A phenylalanine sits on a strand of the target, a VOC family protein from Xanthomonadaceae, near a loop rich in acidic side chains. The binder is a 72-residue miniprotein with three helices. All structures and binding effects described here come from computation, and none has been measured.

Target sequence: MPTNACRLRQVAAPDCAQKQQGRIRPSSEATRLTQQPTPLFDRIDTFILRVADCEAAVAWYAAALGLQASFTDPDERLAVLPLAHGTSLTLWQRKAGEPAPGRDASGPFPIFATPDAAASREELQRRGVRVGDLVESAGVRFFDFRDLDGNRLEACQILED

Starting binder: MSWFARMRARIRNASSREELEEILRQLKHSLRVFKRILAMGGGKNPKTARRLREAMKEAREQIKEIEEKLAQ

Modelled complex:
């Protein structure tokens, strides 16, 4: 059976199970109670949304969501839309020949927090945005909608007990 | 009114430390994103690099103003 250095090293990992942090195995009780790695990252800094026309998308996000660009560039065809709590959306125009998203919502999508999903949904409707049904399940209330380019977005309310 | 102009108005009218800290978070985030764009290739286009440096300068000026207010 041929083994290369990577394959042989593969066997050196069995007693350091990926299920247990730190590669050192304290007692099983201590492992279950205390061995949790610190998350490597704590937030998404920006979420990139591909758009057909950056200027049109900037106008849409301003009108629909009240988000104003802190920076736009006509040469790179991008815009930065700051959100609260030190994050942003970045609108980035598709290049020639780049396909638009399909009818299926197959890619990643952002979910916005809202204190009142029903009110947010009604307000989006008043602003002329087509919105999905309001769904309530398992302590959340949410709905989806699409931006100008068909990118899937969601708004979600965590219901308090 | 531009985003930076709105932010200056927010800084002037802020009524709490929490509001200033939120404004600061937004400005620091924007500065971080501008730096990233410049590093990724925005520096290759002189007009884009100039626009980014101008935005970064304005962000830094507003950050300094907030930090001075928070130090009071």
């Amino acid at each position: 059976m041929p083994t290369n250095a990577c394959r042989l090293r593969q066997v050196a990992a069995p007693d350091c199970a990926q299920k247990q942090q730190g590669r050192i195995r304290p007692s099983s009780e201590a492992t279950r109670l205390t061995q949790q790695p610190t998350p490597l990252f704590d937030r998404i800094d920006t979420f990139i949304l591909r758009v057909a026309d950056c200027e049109a998308a900037v106008a849409w996000y301003a009108a629909a969501l009240g988000l104003q660009a802190s920076f736009t560039d006509p040469d790179e065809r991008l815009a930065v839309l700051p959100l609260a709590h030190g994050t942003s959306l970045t609108l980035w125009q598709r290049k020639a020949g780049e396909p638009a998203p399909g009818r299926d919502a197959s890619g990643p999508f952002p979910i916005f927090a809202t204190p009142d999903a029903a009110a947010s949904r009604e307000e989006l409707q008043r602003r002329g945005v087509r919105v999905g049904d309001l769904v309530e399940s398992a302590g959340v209330r949410f709905f989806d909608f699409r931006d100008l380019d068909g990118n899937r977005l969601e708004a979600c309310q965590i219901l308090e007990d | 009114m531009s985003w930076f102009a709105r932010m200056r108005a927010r800084i002037r009218n802020a009524s709490s430390r929490e509001e200033l800290e939120e404004i600061l978070r937004q400005l620091k985030h924007s500065l971080r994103v501008f730096k990233r764009i410049l590093a990724m290739g925005g520096g290759k286009n002189p007009k884009t690099a100039r626009r980014l440096r101008e935005a970064m300068k304005e962000a830094r000026e507003q950050i300094k103003e907030i930090e001075e207010k928070l130090a009071q």

That phenylalanine is the target's Phe71. The binder's second helix lies across the strands around it, the third reaches the acidic loop at target Asp73, Asp75 and Glu76, and the first meets target Gln68. Each step makes substitutions in the best binder so far, called the template, and is compared with it.

What does A5G/R6K/E22Q/S30Q do to the starting design? By the model, it makes binding more likely, and the variant becomes the template. Binder Gln30 keeps the serine's hydrogen bond to target Ser70 and also reaches Ser88 and Pro82. In the binder, Lys6 adds packing on target Gln68, Gln22 gives up most of the glutamate's contacts, and position 5 stays clear. The longer reach at 30 may help, though no substitution is tested alone.

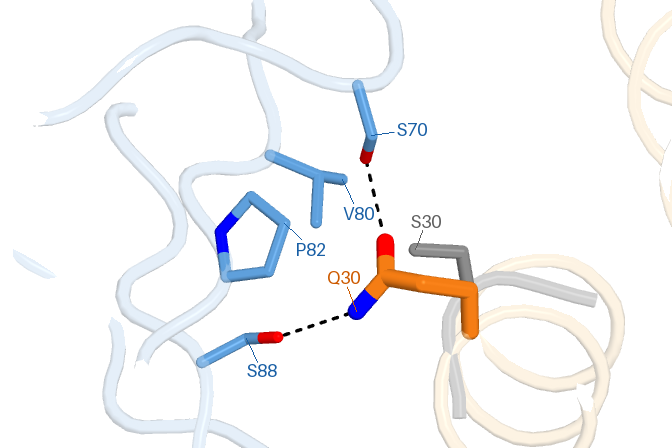
S30Q is shown with the old side chain in gray, the new one in orange, and target Ser70, Val80, Pro82 and Ser88 in blue. Here and below, any dashes link polar atoms that lie close in one sampled model; some don't hold up in repeat predictions, and the text doesn't count them.

How does K6R/K47R fare? The model finds it about as likely to bind, so the template stays. Either basic residue at binder position 6 bonds to target Gln68. Binder Arg47 gains a salt bridge with target Asp75, without evident benefit.

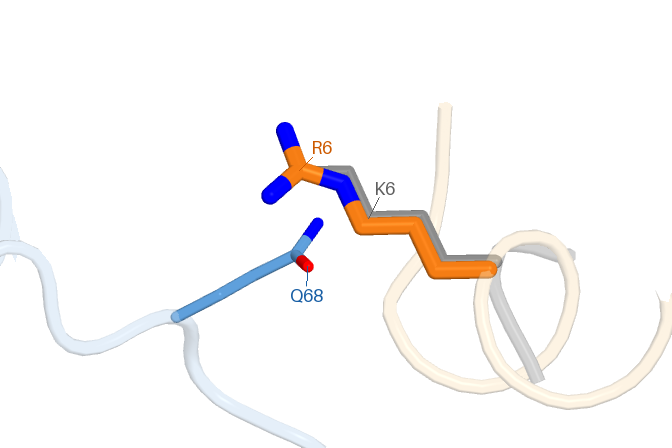
K6R is shown beside target Gln68.

What happens with F4M/T48Y/R51D? Binding becomes far less likely, and the model cannot place the binder reliably. Binder Phe4 only grazes the target in the template, but Thr48 hydrogen-bonds to target Asp73, and Arg51 pairs with Asp73 and Asp75. An aspartate facing those acids is probably repelled, and tyrosine may crowd the loop.

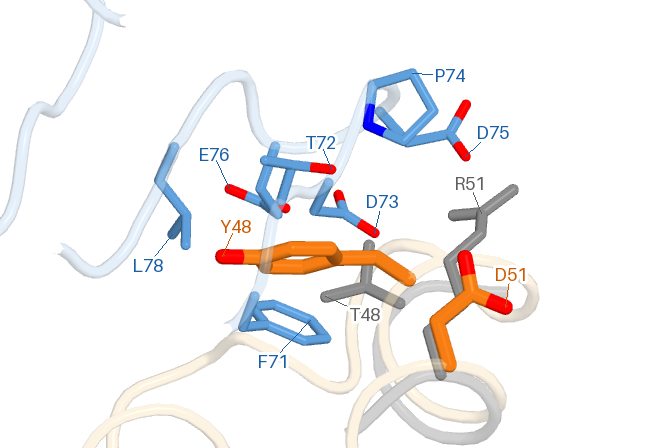
T48Y/R51D, laid onto the template's pose, is shown with target Phe71 and Asp73 through Glu76.

And Q30F/I37T? This variant is far less likely to bind, by the model, and has no dependable pose. Phenylalanine cannot make binder Gln30's hydrogen bonds to the target serines, while threonine offers target Leu78 less nonpolar surface than isoleucine. Either could be responsible.

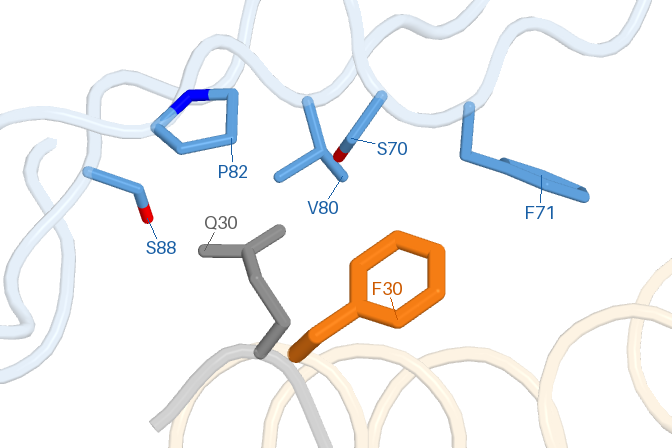
Q30F is shown among target Ser70, Val80, Pro82 and Ser88.

What follows from R36I/G42A? The predicted chance of binding rises, making this the new template. Neither old residue has a steady contact, whereas binder Ile36 packs against target Asp45, and Ala42, in a binder loop, meets target Glu76 and Trp92. Both add nonpolar surface, which plausibly fills out the interface.

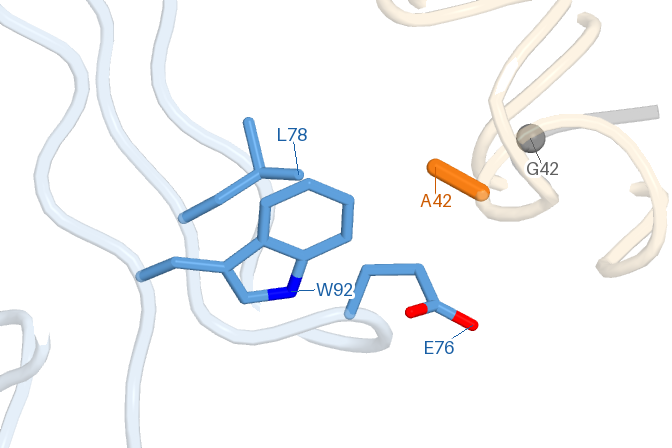
G42A is shown near target Glu76, Leu78 and Trp92.

Where does R32S/V33I/L52I lead? It leads to a design the model considers less likely to bind. Binder Ser32 loses the arginine's salt bridge to target Asp45, and Ile33 keeps target Asp45 and Val80 but loses Thr46. Binder position 52 still touches target Phe71. The missing charge pair is one plausible cause.

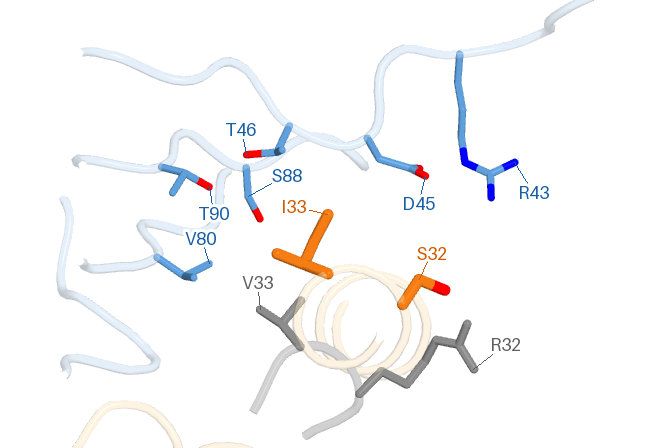
V33I/R32S is shown with target Arg43, Asp45, Thr46 and Val80.

What about V33I/A42G/R51P? Modelled binding is much less likely, with no trustworthy placement. Proline removes binder Arg51's salt bridges to the acidic loop and may distort the third helix. Glycine takes away the methyl group that meets target Trp92, and isoleucine enlarges a side chain facing target Val80.

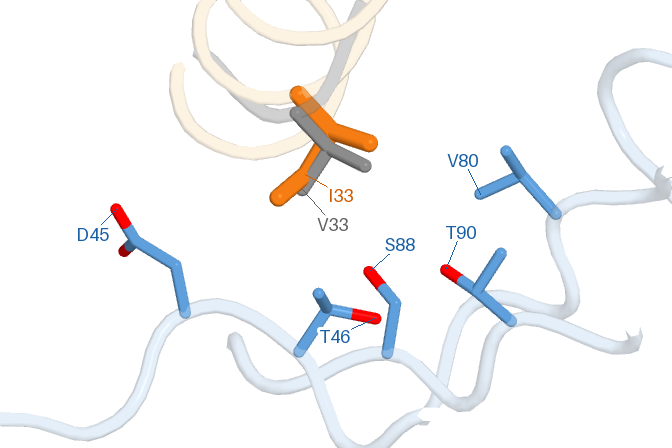
V33I is shown near target Asp45, Thr46 and Val80.

How does the template respond to F34I/A42G? It becomes far less likely to bind, by the model. Binder Phe34 spans target Ser70, Phe71 and Val80, but isoleucine holds none of them steadily. Binder Gly42 loses target Trp92 and only brushes Glu76. A broad ring seems suited to this strand surface, although the glycine may share the blame.

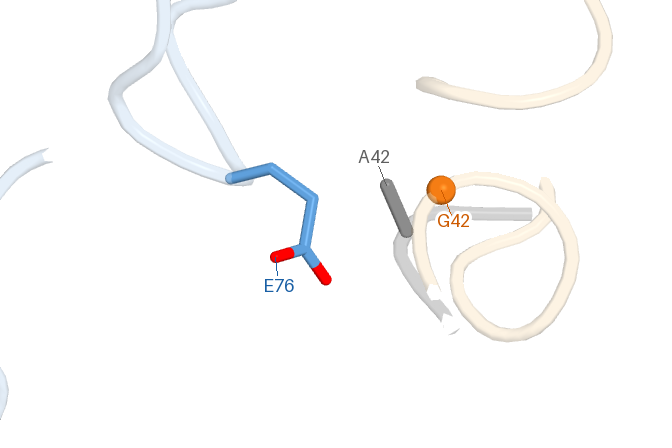
A42G is shown beside target Glu76, with the old binder laid onto the new pose.

What does Q26E/I37K bring? It brings a large drop in the predicted likelihood of binding. Binder Glu26 loses the glutamine's hydrogen bond to the target's Ala84 backbone. Binder Lys37 touches target Thr90 instead of Leu78, putting a charge in largely nonpolar surroundings, which is probably costly. Binder His29 and Gln30 also lose their bonds to target Ser88.

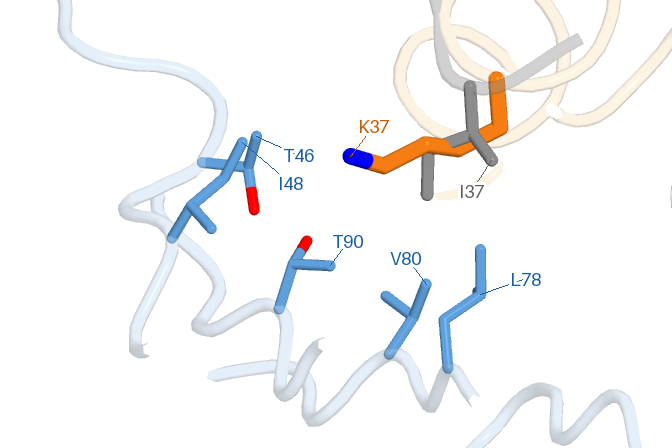
I37K is shown among target Leu78, Val80 and Thr90.

What is the effect of W3Q/Q26V? The model judges binding far less likely. Binder Trp3 covers target Gln68, Ser70 and Pro82, while glutamine instead contacts Phe71 and Thr72, suggesting that the first helix shifts. Binder Val26 touches target Ala84, but its side chain cannot hydrogen-bond.

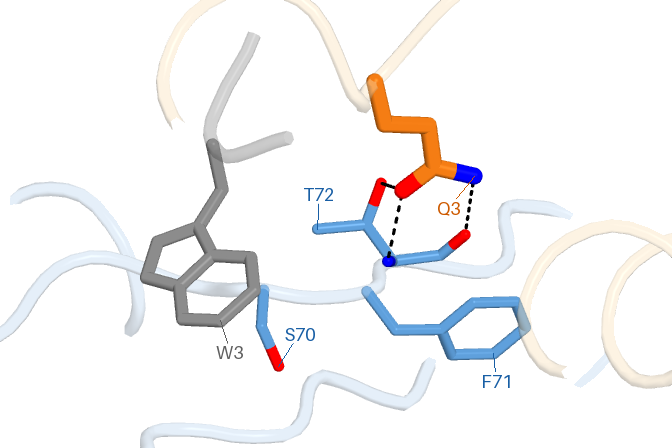
W3Q is shown with target Ser70, Phe71 and Thr72, the old binder laid onto the new pose.

How does I37S/N45A compare? It is much less likely to bind, by the model. Binder Ser37 scarcely reaches target Leu78, and Ala45 loses the asparagine's contact with target Glu76. Threonine, lysine and serine at 37 all appear in poor variants, which suggests a need for nonpolar bulk, though each has a companion substitution.

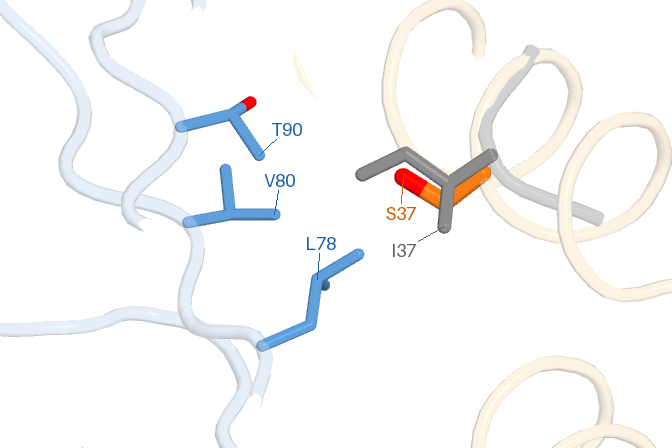
I37S is shown near target Leu78, Val80 and Thr90.

What comes of H29S/Q30R/F34L/A42G? The computed chance of binding falls steeply. Binder His29 bonds to target Asp45 and Ser88, whereas serine reaches only Gly86. Binder Arg30 is left with the target's Ser70 backbone, Leu34 keeps only target Phe71, and Gly42 loses target Trp92. The interface thins in several places at once.

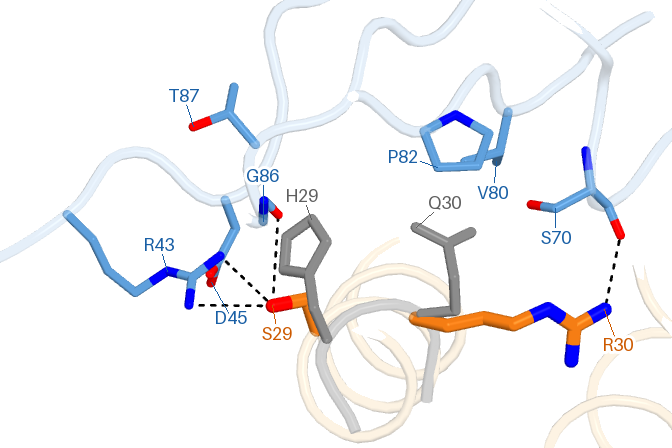
H29S/Q30R is shown with target Asp45, Ser70, Pro82 and Gly86.

And M1E/F4M/M40F/L52H? By the model, this design is far less likely to bind. Direct contacts explain little: binder position 1 keeps its backbone bond to target Gln68, 4 is marginal, and 40 and 52 still meet target Trp92 and Phe71. The new rings may disturb the fit, since the second helix loses hydrogen bonds to target Ala84 and Ser88.

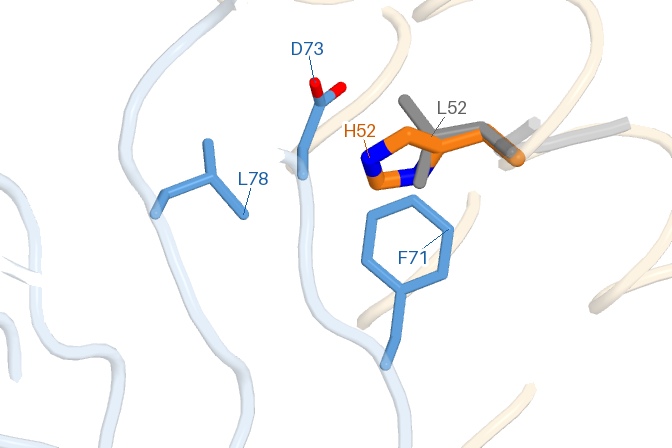
L52H is shown with target Phe71, Asp73 and Leu78.

What does H29N/L38K/Q62L change? Binding is more likely in the model, and this variant takes over as the template. Binder Asn29 keeps hydrogen bonds to the target's Asp45 backbone and Ser88 side chain, and trades the Ser88 backbone for that of Gly86. A compact amide appears to suit this polar niche. Binder positions 38 and 62 make no steady contact, but could contribute through the fold.

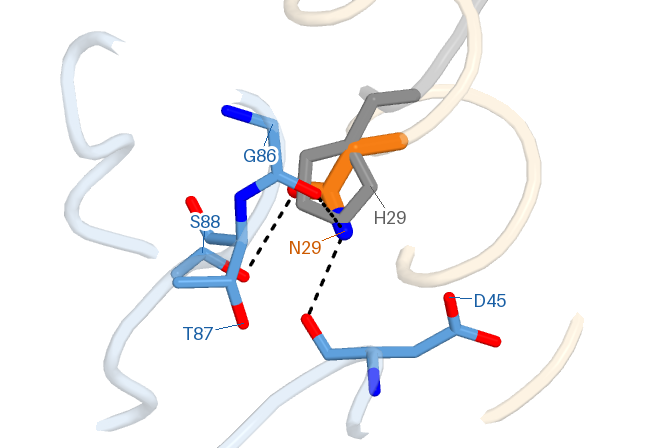
H29N is shown among target Asp45, Gly86, Thr87 and Ser88.

How does Q22P/Q26F/R32Q/F34Y turn out? The model makes it less likely to bind. Binder Pro22 and Phe26 give up the glutamines' bonds to the target backbone at Ala84 and Leu83, and Gln32 loses the salt bridge to target Asp45. New packing by binder Phe26 and hydrogen bonds from Gln32 and Tyr34 apparently do not compensate.

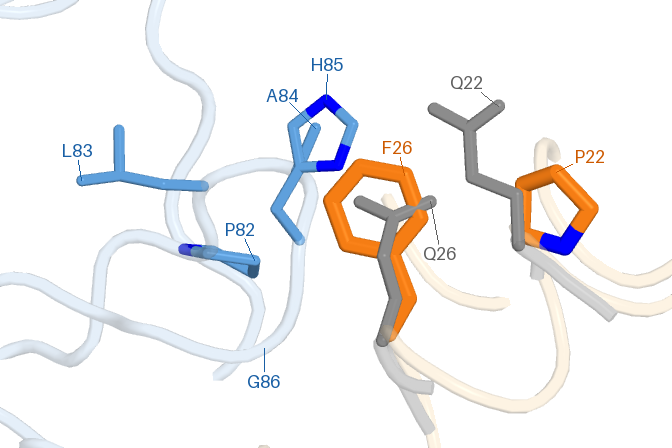
Q26F/Q22P is shown along target Pro82 through Gly86.

What happens under M1E/N29T/T48E? Predicted binding becomes far less likely. Binder Glu48 replaces a hydrogen bond to target Asp73 with a negative charge close to Asp73 and Asp75, so repulsion is a reasonable suspect. Binder Thr29 retains only target Gly86, while the backbone bond from position 1 survives.

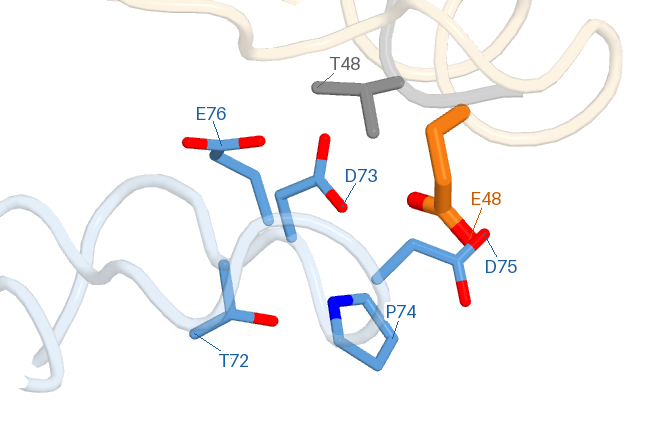
T48E is shown beside target Asp73, Pro74, Asp75 and Glu76.

What about Q22K/N29D? This pair lowers the modelled likelihood of binding. Binder Asp29 gains a salt bridge to target Arg43 but loses the asparagine's hydrogen bonds, probably because a carboxylate cannot donate them. Binder Lys22 also lets go of target Ala84.

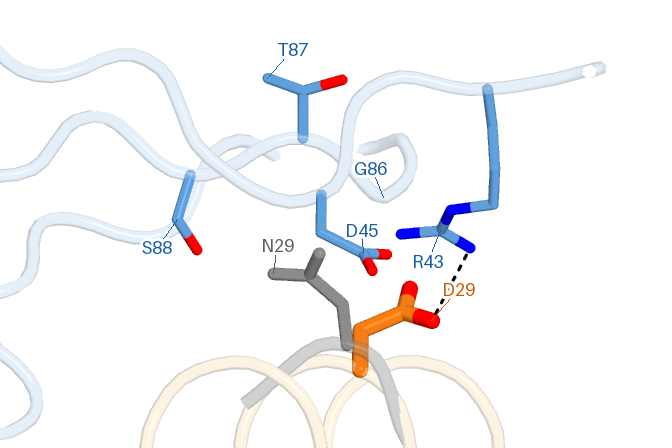
N29D is shown with target Arg43, Asp45, Gly86 and Ser88.

Where does Q22D/Q26E/M56I leave the design? It is less likely to bind, by the model. Both acids lose the glutamines' bonds to the target backbone at Ala84 and Leu83, again consistent with a need for donors. Binder position 56 has no steady contact with either side chain.

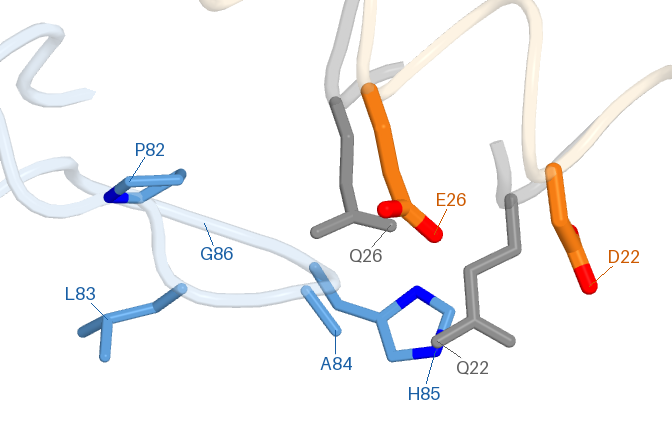
Q26E/Q22D is shown near target Leu83, Ala84 and His85.

The best design overall carries A5G/R6K/E22Q/S30Q, R36I/G42A and H29N/L38K/Q62L. By the model, it is far more likely to bind than the starting design, and its interface is predicted with confidence.

Final binder: MSWFGKMRARIRNASSREELEQILRQLKNQLRVFKIIKAMGAGKNPKTARRLREAMKEARELIKEIEEKLAQ

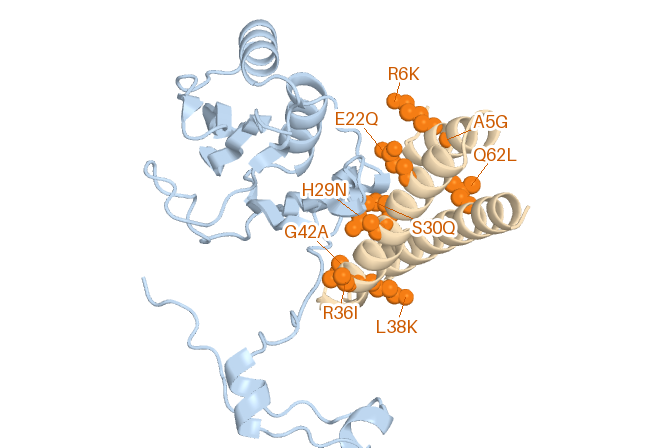
The final complex shows the target in pale blue and the binder in pale orange, with side chains that differ from the start as orange spheres.

The predictions favor a nonpolar center with well-matched polar edges, although grouped substitutions leave each position's share uncertain. In the center, binder Phe34 and Leu52 cover target Phe71, Val33 meets target Val80, and Ile37 meets target Leu78 and Trp92. Binder Trp3 lies over target Ser70 and Pro82, while Ile36 and Ala42 extend the packing.

At the edges, the predictions favor neutral amides at binder positions 22, 26, 29 and 30, where they bond to the target's backbone and serines. They also favor binder Arg32 opposite target Asp45, and binder Thr48 and Arg51 against the acidic loop. They argue against acids at binder positions 26, 29, 48 and 51, polar residues at 37, loss of the rings at 3 and 34, and a return to glycine at 42.